# Redesigning a minibinder's contacts with a zinc-finger domain protein, mutation by mutation

The target is a transcription factor zinc-finger domain-containing protein from *Halodesulfovibrio spirochaetisodalis*.

Target sequence: MVKYIEIEKSGQIYCSDCEQGWIKKFFLKKIKKDIFVCDECESLWFSLKGIILEQSDFFTGYLKRKGYITTEGFDDWDSILEDGDYVNFDEIKDFVEKHKIKVVVLE

Starting binder, the first baseline: MEEYLKLLSPEEREFIELAIERLGEVVESMSEDEVLRLGAELARFYFRFEGRPKSDEERKRREALKMALMIGLIEEKRRRQ

Computed backbone of the complex, before any changes:
């Protein structure tokens, strides 16, 4: 469990692993579920609460291990993923408040 | 790989070639998962002083560099095996 989270004033959530990227939502078509990915270091979580509670996986590594991509050329990304928006803090605010997780607002 | 390279500058392509040349022996002993992580970290390193991308076009180009590095290093590892 992370001790605190860093956010922008507009609500984007900084990745706790690299502290540089923002967490973006994708819909993974093969499992019909949302996944959450740092847009720089590719830390991967399978639930919104998992960003706080769970150790990350590696996005490209996970997709390769599952056989969804080959990394041998141009993969058909539209058949694998649908892009979503960056996760906003409002989506986890109640969970963060319930568990008394500190929030740092960055410039 | 050719689709990603089309989006990149000569300087970015040169960086990929240098990475493959300098890291080819190192990646031979790494797992494929570790090599993919290295590719992502090299792309992050390349843009380390430039802040967040200012447009979708810049974002797509940075993703293309990352993919090209991942693919290039994996191909080099496989070629050496």
């Amino acid at each position: 469990m992370v001790k605190y989270i860093e956010i922008e004033k507009s609500g984007q959530i900084y990745c706790s692993d690299c502290e540089q990227g923002w967490i973006k939502k994708f819909f993974l078509k093969k499992i019909k579920k949302d996944i959450f990915v740092c847009d720089e270091c590719e830390s991967l979580w399978f639930s919104l609460k998992g960003i706080i509670l769970e150790q990350s996986d590696f996005f490209t590594g996970y997709l390769k291990r599952k056989g969804y991509i080959t990394t041998e050329g141009f993969d058909d990304w539209d058949s694998i993923l649908e892009d979503g928006d960056y996760v906003n803090f409002d989506e986890i605010k109640d969970f963060v408040e319930k568990h008394k997780i500190k929030v740092v607002v960055l410039e | 790989m050719e689709e990603y390279l089309k989006l990149l500058s000569p300087e970015e392509r040169e960086f990929i070639e240098l990475a493959i040349e300098r890291l080819g022996e190192v990646v031979e002993s790494m797992s494929e998962d570790e090599v993919l992580r290295l590719g992502a970290e090299l792309a992050r390193f390349y843009f380390r002083f430039e802040g967040r991308p200012k447009s979708d076009e810049e974002r797509k180009r940075r993703e293309a560099l990352k993919m090209a590095l991942m693919i290039g290093l994996i191909e080099e590892k496989r070629r050496r095996q």

The structures and binding effects described here were all computed, not measured in a laboratory.

## E3I and R52Y

This variant combined E3I, in the binder's first helix, with R52Y, in a loop. The modelled interaction got weaker, so the baseline was kept. E3 had rested against the target's F74, while I3 had no lasting contact. R52 had formed salt bridges with the target's D39 and E40, hydrogen-bonded to Y86 and touched W22. Y52 touched Y14 and W22 and hydrogen-bonded to W22 and to the backbone of Q20. A likely reason is that neutral tyrosine cannot replace arginine's charge pairing, though E3I may also have contributed.

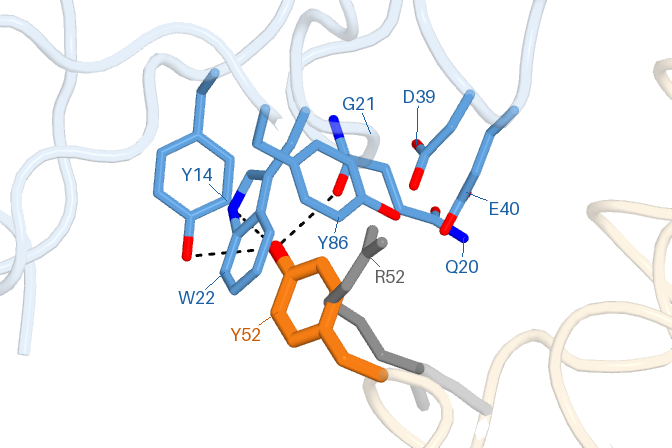
R52Y on the binder, with target residues W22, D39, E40 and Y86 among those drawn; the old side chain is gray, the new one orange and the target's residues blue. These views use one predicted model apiece and draw its polar contacts as dashes; the discussion ignores those that don't recur across predictions.

## R52L

Here R52L stood alone, and it too was expected to be a weaker binder than the unchanged baseline. The model gave no trustworthy placement for L52, so its new contacts can't be read. What was at stake is clear: the arginine's salt bridges with the target's D39 and E40 and its hydrogen bond to Y86. Leucine is uncharged and can make neither, which probably accounts for the loss.

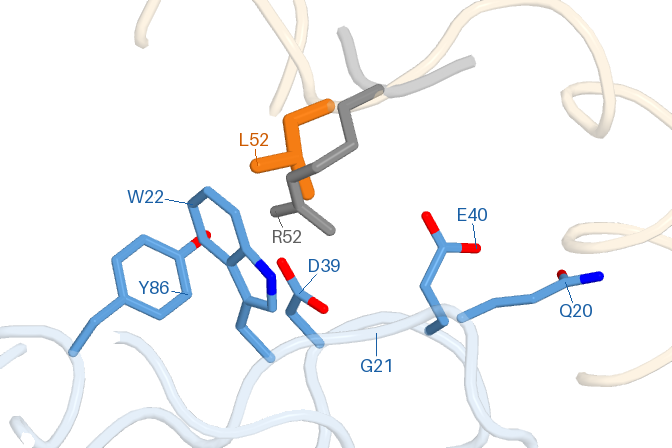
R52L on the binder, shown with target residues W22, D39, E40 and Y86.

## L36K and R52S

L36K, in the third helix, was paired with R52S. The predicted effect was strongly negative, and neither mutation was carried forward. In the baseline, L36 lay against the target's F58, T60, K64 and T71. Neither new side chain was placed reliably. Lysine would bring a positive charge towards the target's K64, and serine would remove one from beside D39 and E40; either change could plausibly hurt, and the pair can't be separated.

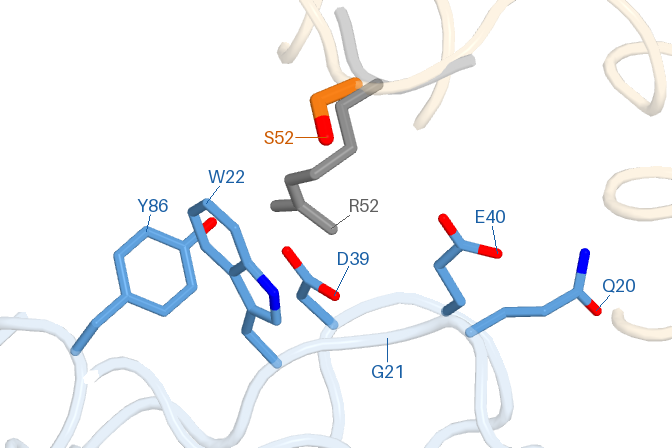
R52S, with the variant laid onto the earlier design's pose, near target residues W22, D39, E40 and Y86.

## D33E and R44L

Both of these mutations fall in the third helix. Together they made a far stronger binder by the model, and this variant became the new baseline. D33 had formed a salt bridge with the target's R65; E33 kept it and also touched F58 and G61. R44 had hydrogen-bonded to Q20 and lain against E40, whereas L44 made only slight contact with C18, Q20, E40 and C41.

The binder also shifted. L36 now reached the target's F74, and R52 paired with E6 and touched Y14, while E3 and Y4 lost their contacts with F74 and W77. Glutamate's extra length may have helped it reach more of the target without giving up its charge, but the gain belongs to the pair.

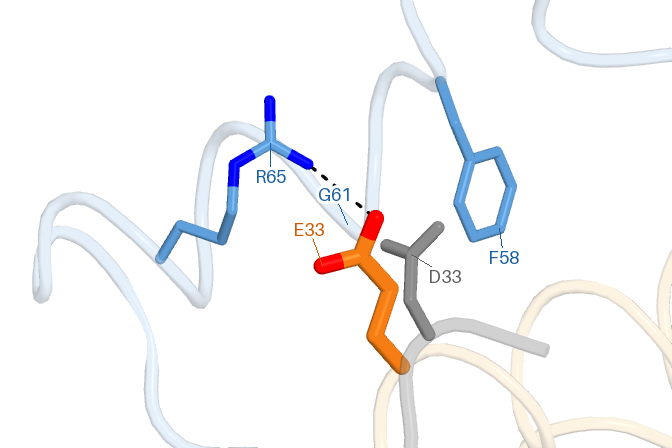
D33E on the binder, with target residues F58, G61 and R65.

## L36V

The new baseline was then given a single mutation, L36V. The variant was much less likely to bind, by the model, and was dropped. V36 still touched the target's F58 and T60 but lost F74. Elsewhere, R52 gave up its salt bridge with E6 and its contact with Y14 in exchange for W22, and E32 no longer touched K64. Valine is smaller than leucine, so it probably filled this greasy patch less well.

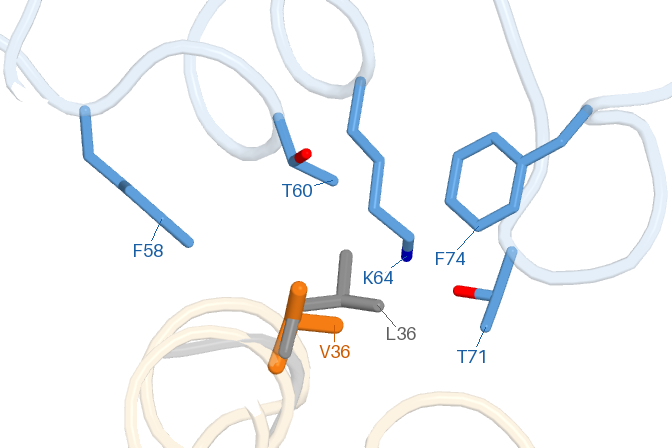
L36V on the binder, with target residues F58, T60, K64, T71 and F74.

## R37T and R78M

R37T, in the third helix, came with R78M, in the fourth. The modelled interaction became far weaker, and the baseline stood. R37 had lain against the target's F58, and R78 had touched and hydrogen-bonded to T71. Neither replacement had a dependable modelled position. Threonine is much shorter than arginine and methionine carries no charge, so both may have cost something, but the result doesn't say which mattered more.

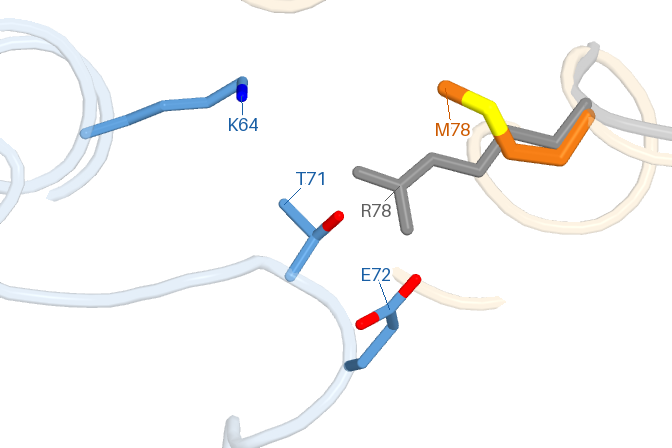
R78M, with the variant laid onto the earlier design's pose, near target residues K64, T71 and E72.

## R52D and I71D

This variant put aspartate at two places, R52D in the loop and I71D in the fourth helix. The predicted effect was severely negative, leaving the baseline as it was. R52 had formed a salt bridge with the target's E6, hydrogen-bonded to the backbone of E19 and touched Y14 and Q20; I71 had rested against F74. Neither aspartate kept a lasting contact, and the binder took up a different pose. A negative charge in place of R52 would be expected to repel nearby acidic residues such as E6, although I71D also removed a greasy contact.

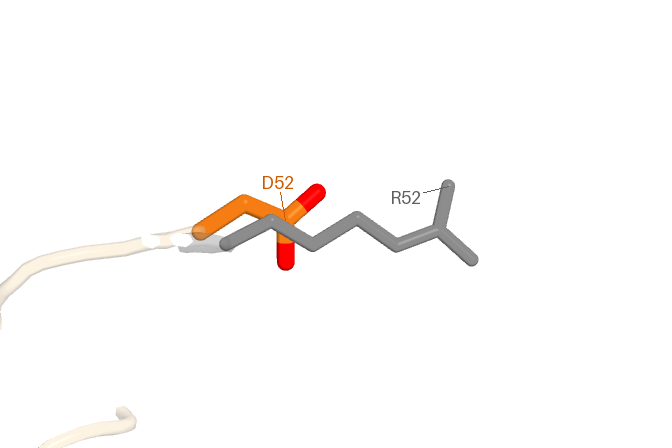
R52D, with the old binder laid onto the new pose; no target residue is close enough to be drawn.

## E33H and R78Y

E33H and R78Y changed the third and fourth helices together. The variant was expected to be a weaker binder, and the baseline did not change. H33 still touched the target's F58 but lost G61 and the salt bridge with R65. Y78 hydrogen-bonded to K64 instead of T71. Losing the negative charge opposite R65 is a plausible cause, with the caveat that R78Y was present too.

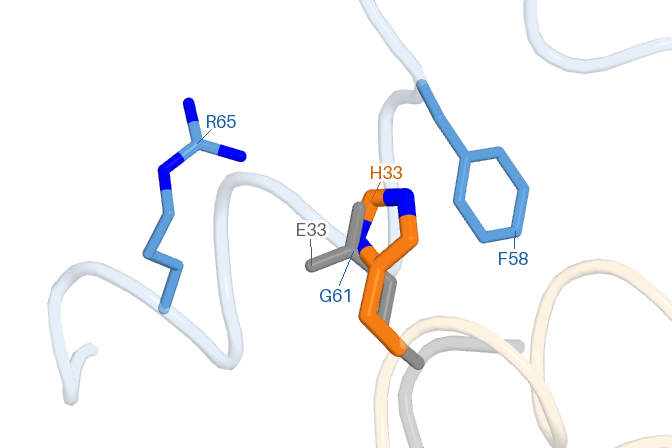
E33H on the binder, with target residues F58, G61 and R65.

## R59M

R59M, in the fourth helix, was made alone. By the model it left a much weaker binder, so R59 was retained. The arginine had touched the target's W22 and formed a salt bridge with D39. M59 could not be placed with any certainty, but methionine has no charge with which to pair with D39, and that probably explains much of the loss.

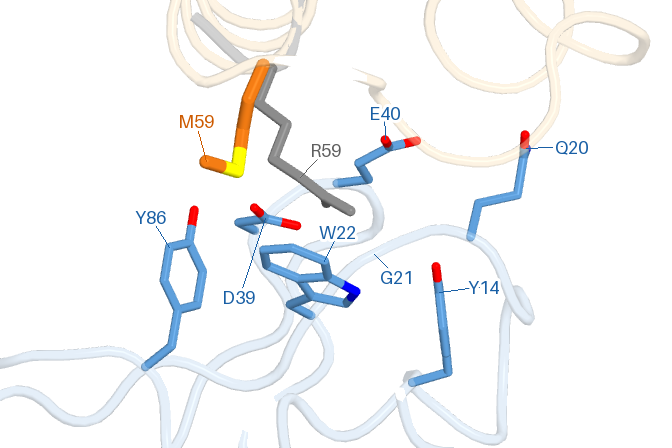
R59M, with the variant laid onto the earlier design's pose, near target residues W22, D39 and E40.

## E33R and P53I

E33R reversed a charge in the third helix, while P53I altered the loop. The modelled interaction was drastically weaker, and the baseline carried on. E33 had paired with the target's R65 and touched F58 and G61; P53 had rested against E40. The new side chains had no reliable placement. An arginine facing R65 would be expected to swap attraction for repulsion, though the share due to P53I is unknown.

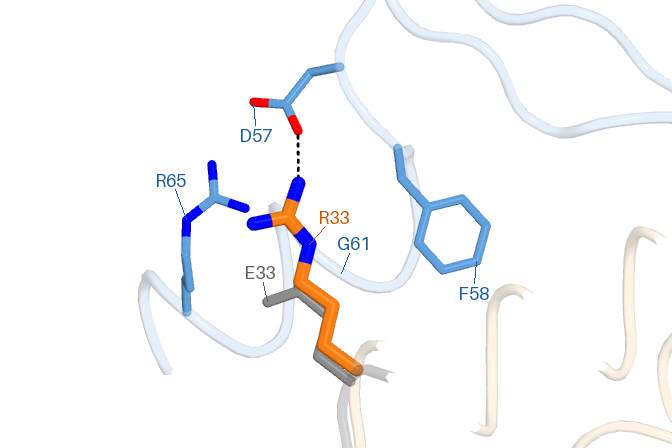
E33R on the binder, with target residues D57, F58, G61 and R65.

## R37V

With R37V as the only change, the variant was predicted to bind far less well, and it was set aside. V37 still touched the target's F58, as R37 had. Around it, E33 lost its contact with F58 and came near the like-charged D57, L36 lost T60, and E32 lost K64. Valine's shorter side chain may cover less of F58, but the contacts don't fully explain so large a drop.

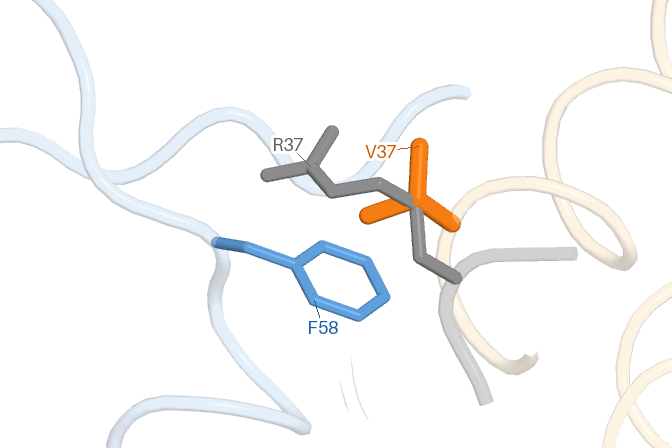
R37V on the binder, with target residue F58.

## G51A and M67L

G51A, in the loop, was joined by M67L, in the fourth helix. The predicted effect was heavily negative, and the baseline remained in place. G51 had only grazed the target's Q20, while M67 had rested against F74. Neither replacement was positioned reliably. Both mutations are chemically mild, and the contacts don't show why the loss was so large or which one caused it.

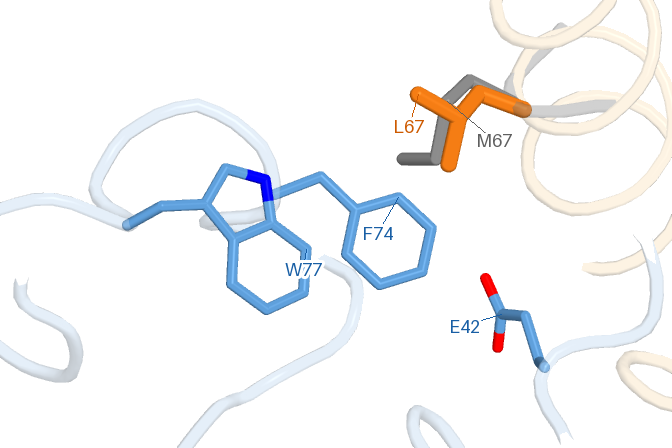
M67L, with the variant laid onto the earlier design's pose, near target residues E42, F74 and W77.

## L44F and K66Y

L44F, in the third helix, was combined with K66Y, in the fourth. The variant was much less likely to bind, by the model, and neither mutation was kept. L44 had made light contact with the target's C18, Q20, E40 and C41. K66 had formed a salt bridge with E42 and hydrogen-bonded to the backbone of D39. The new positions were too uncertain to read. Tyrosine can't supply the positive charge that paired with E42, but phenylalanine's extra bulk may have mattered as well.

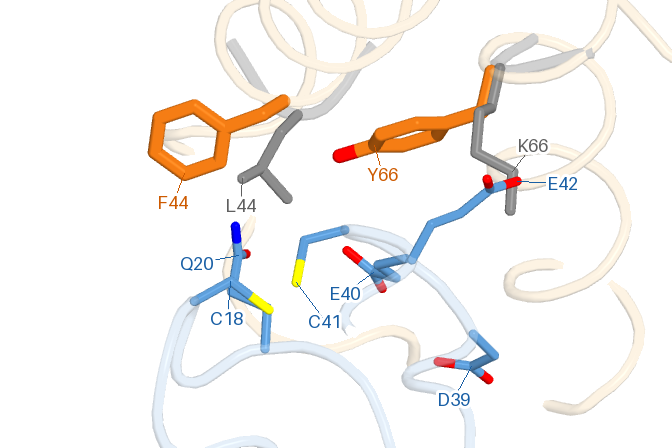
L44F and K66Y, with the variant laid onto the earlier design's pose, near target residues C18, D39, E40 and E42.

## I74V

I74V, a small trim in the fourth helix, was made by itself. The modelled interaction got stronger, and V74 joined the baseline. The contacts don't explain why: I74 had only brushed the target's T71, and V74 had no lasting contact at all. Elsewhere, L36 exchanged F74 for K64, L44 gained Q20, and R52 lost E6 and Y14.

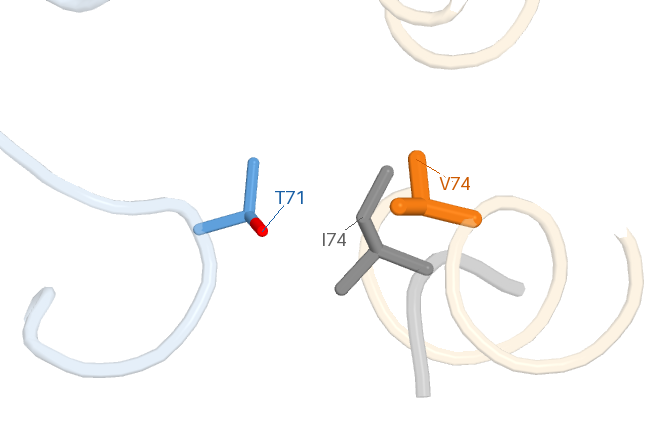
I74V on the binder, with target residue T71.

## L36Q and K77R

L36Q was tested on this newer baseline alongside K77R, in the fourth helix. The result was a far weaker predicted binder, and the baseline was unchanged. L36 had touched the target's F58, T60, K64 and T71; Q36 kept only F58 and K64. Position 77 had no lasting target contact before or after. Glutamine's polar end probably suits the greasy surface around F58 poorly.

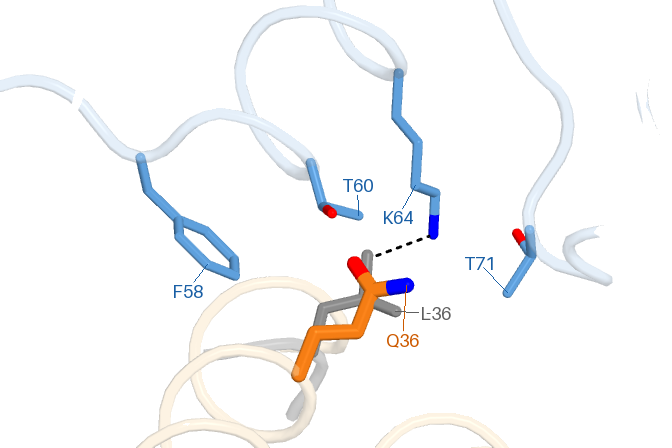
L36Q on the binder, with target residues F58, T60, K64 and T71.

## L36V and R78E

L36V returned, this time with R78E. The predicted effect was again strongly negative, and both mutations were discarded. V36 kept the target's F58, T60 and K64 but lost T71. R78 had formed a salt bridge with E72, while E78 only skimmed T71. Reversing the charge near E72 probably added to the cost of the smaller side chain at position 36.

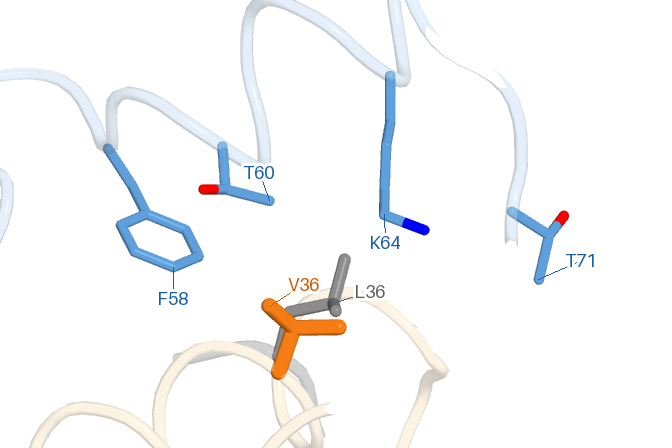
L36V on the binder, with target residues F58, T60, K64 and T71.

## R37I and R52L

R37I and R52L each replaced an arginine with a greasy residue. Together they were expected to make a far weaker binder, so both arginines stayed. R37 had lain against the target's F58, and R52 had touched W22 and paired with D39 and E40. Neither replacement could be placed confidently. Losing R52's charge is the simplest partial explanation.

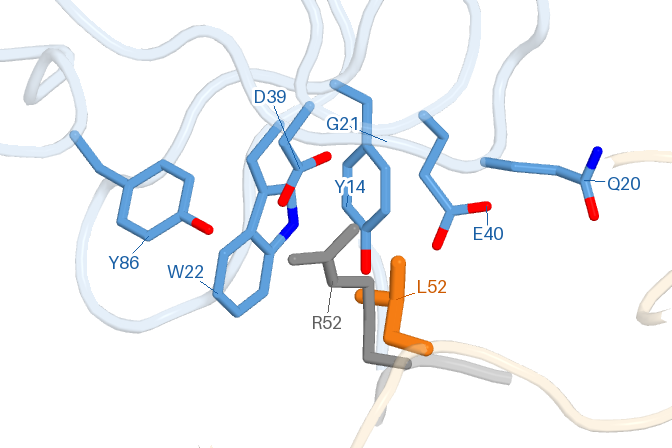
R52L on the binder, with target residues W22, D39, E40 and Y86.

## K66R and R78K

K66R and R78K, both in the fourth helix, exchanged one positively charged residue for another. The variant was a stronger binder by the model and became the baseline. R66 kept the salt bridge with the target's E42 and added hydrogen bonds to the backbone of D39 and E40. K78 kept its salt bridge with E72, gained hydrogen bonds to T71, and was no longer noted close to the like-charged K64. Those added polar contacts may explain the gain, which the two mutations share.

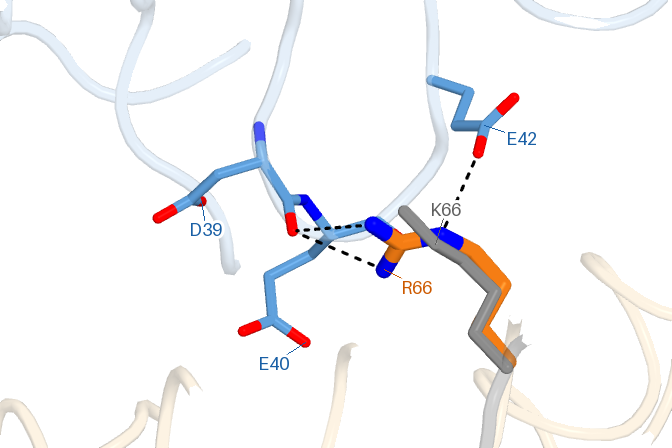
K66R on the binder, with target residues D39, E40 and E42.

## The final design

That last variant was the overall best. It carries D33E, R44L, K66R, I74V and R78K, and is predicted to bind far more strongly than the starting design.

Final binder: MEEYLKLLSPEEREFIELAIERLGEVVESMSEEEVLRLGAELALFYFRFEGRPKSDEERKRREALRMALMIGLVEEKKRRQ

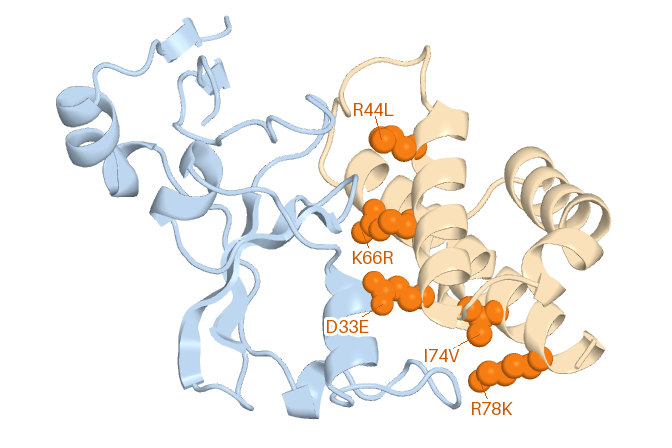
The whole final complex, with the target pale blue, the binder pale orange and the side chains that differ from the start shown as orange spheres.

## What this target wants from a binder

The predictions favor a greasy center flanked by charges that complement the target's. Position 36 sits at that center, against F58 and T60, and wants leucine: valine alone was much worse, and variants with glutamine or lysine there also lost heavily. Nearby, R37 lies over F58. Valine alone was costly there, and variants with threonine or isoleucine fared no better, so a long arginine looks safest.

Positions 52, 59 and 66 face an acidic stretch of the target that includes D39, E40 and E42, with E6 also within reach of R52. They call for positive side chains. R52L and R59M each did harm alone, and every other replacement of R52 appeared in a losing variant. At 66, arginine appeared in a winning pair and tyrosine in a losing one.

Position 33 appears to want a negative charge opposite the target's R65, preferably glutamate, though each change there came with another mutation. Position 78 seems to suit a positive residue beside E72. Lysine did well there in company, while methionine, tyrosine and glutamate all sat in losing pairs. Leucine at 44 and valine at 74 are worth keeping, the first on shared evidence and the second on a clean but unexplained gain.

The things to avoid are shrinking or adding polarity at 36, shortening 37, and removing positive charge near the acidic stretch. Changes at 51, 53, 67 and 71 appeared only in losing pairs, so their separate effects remain open.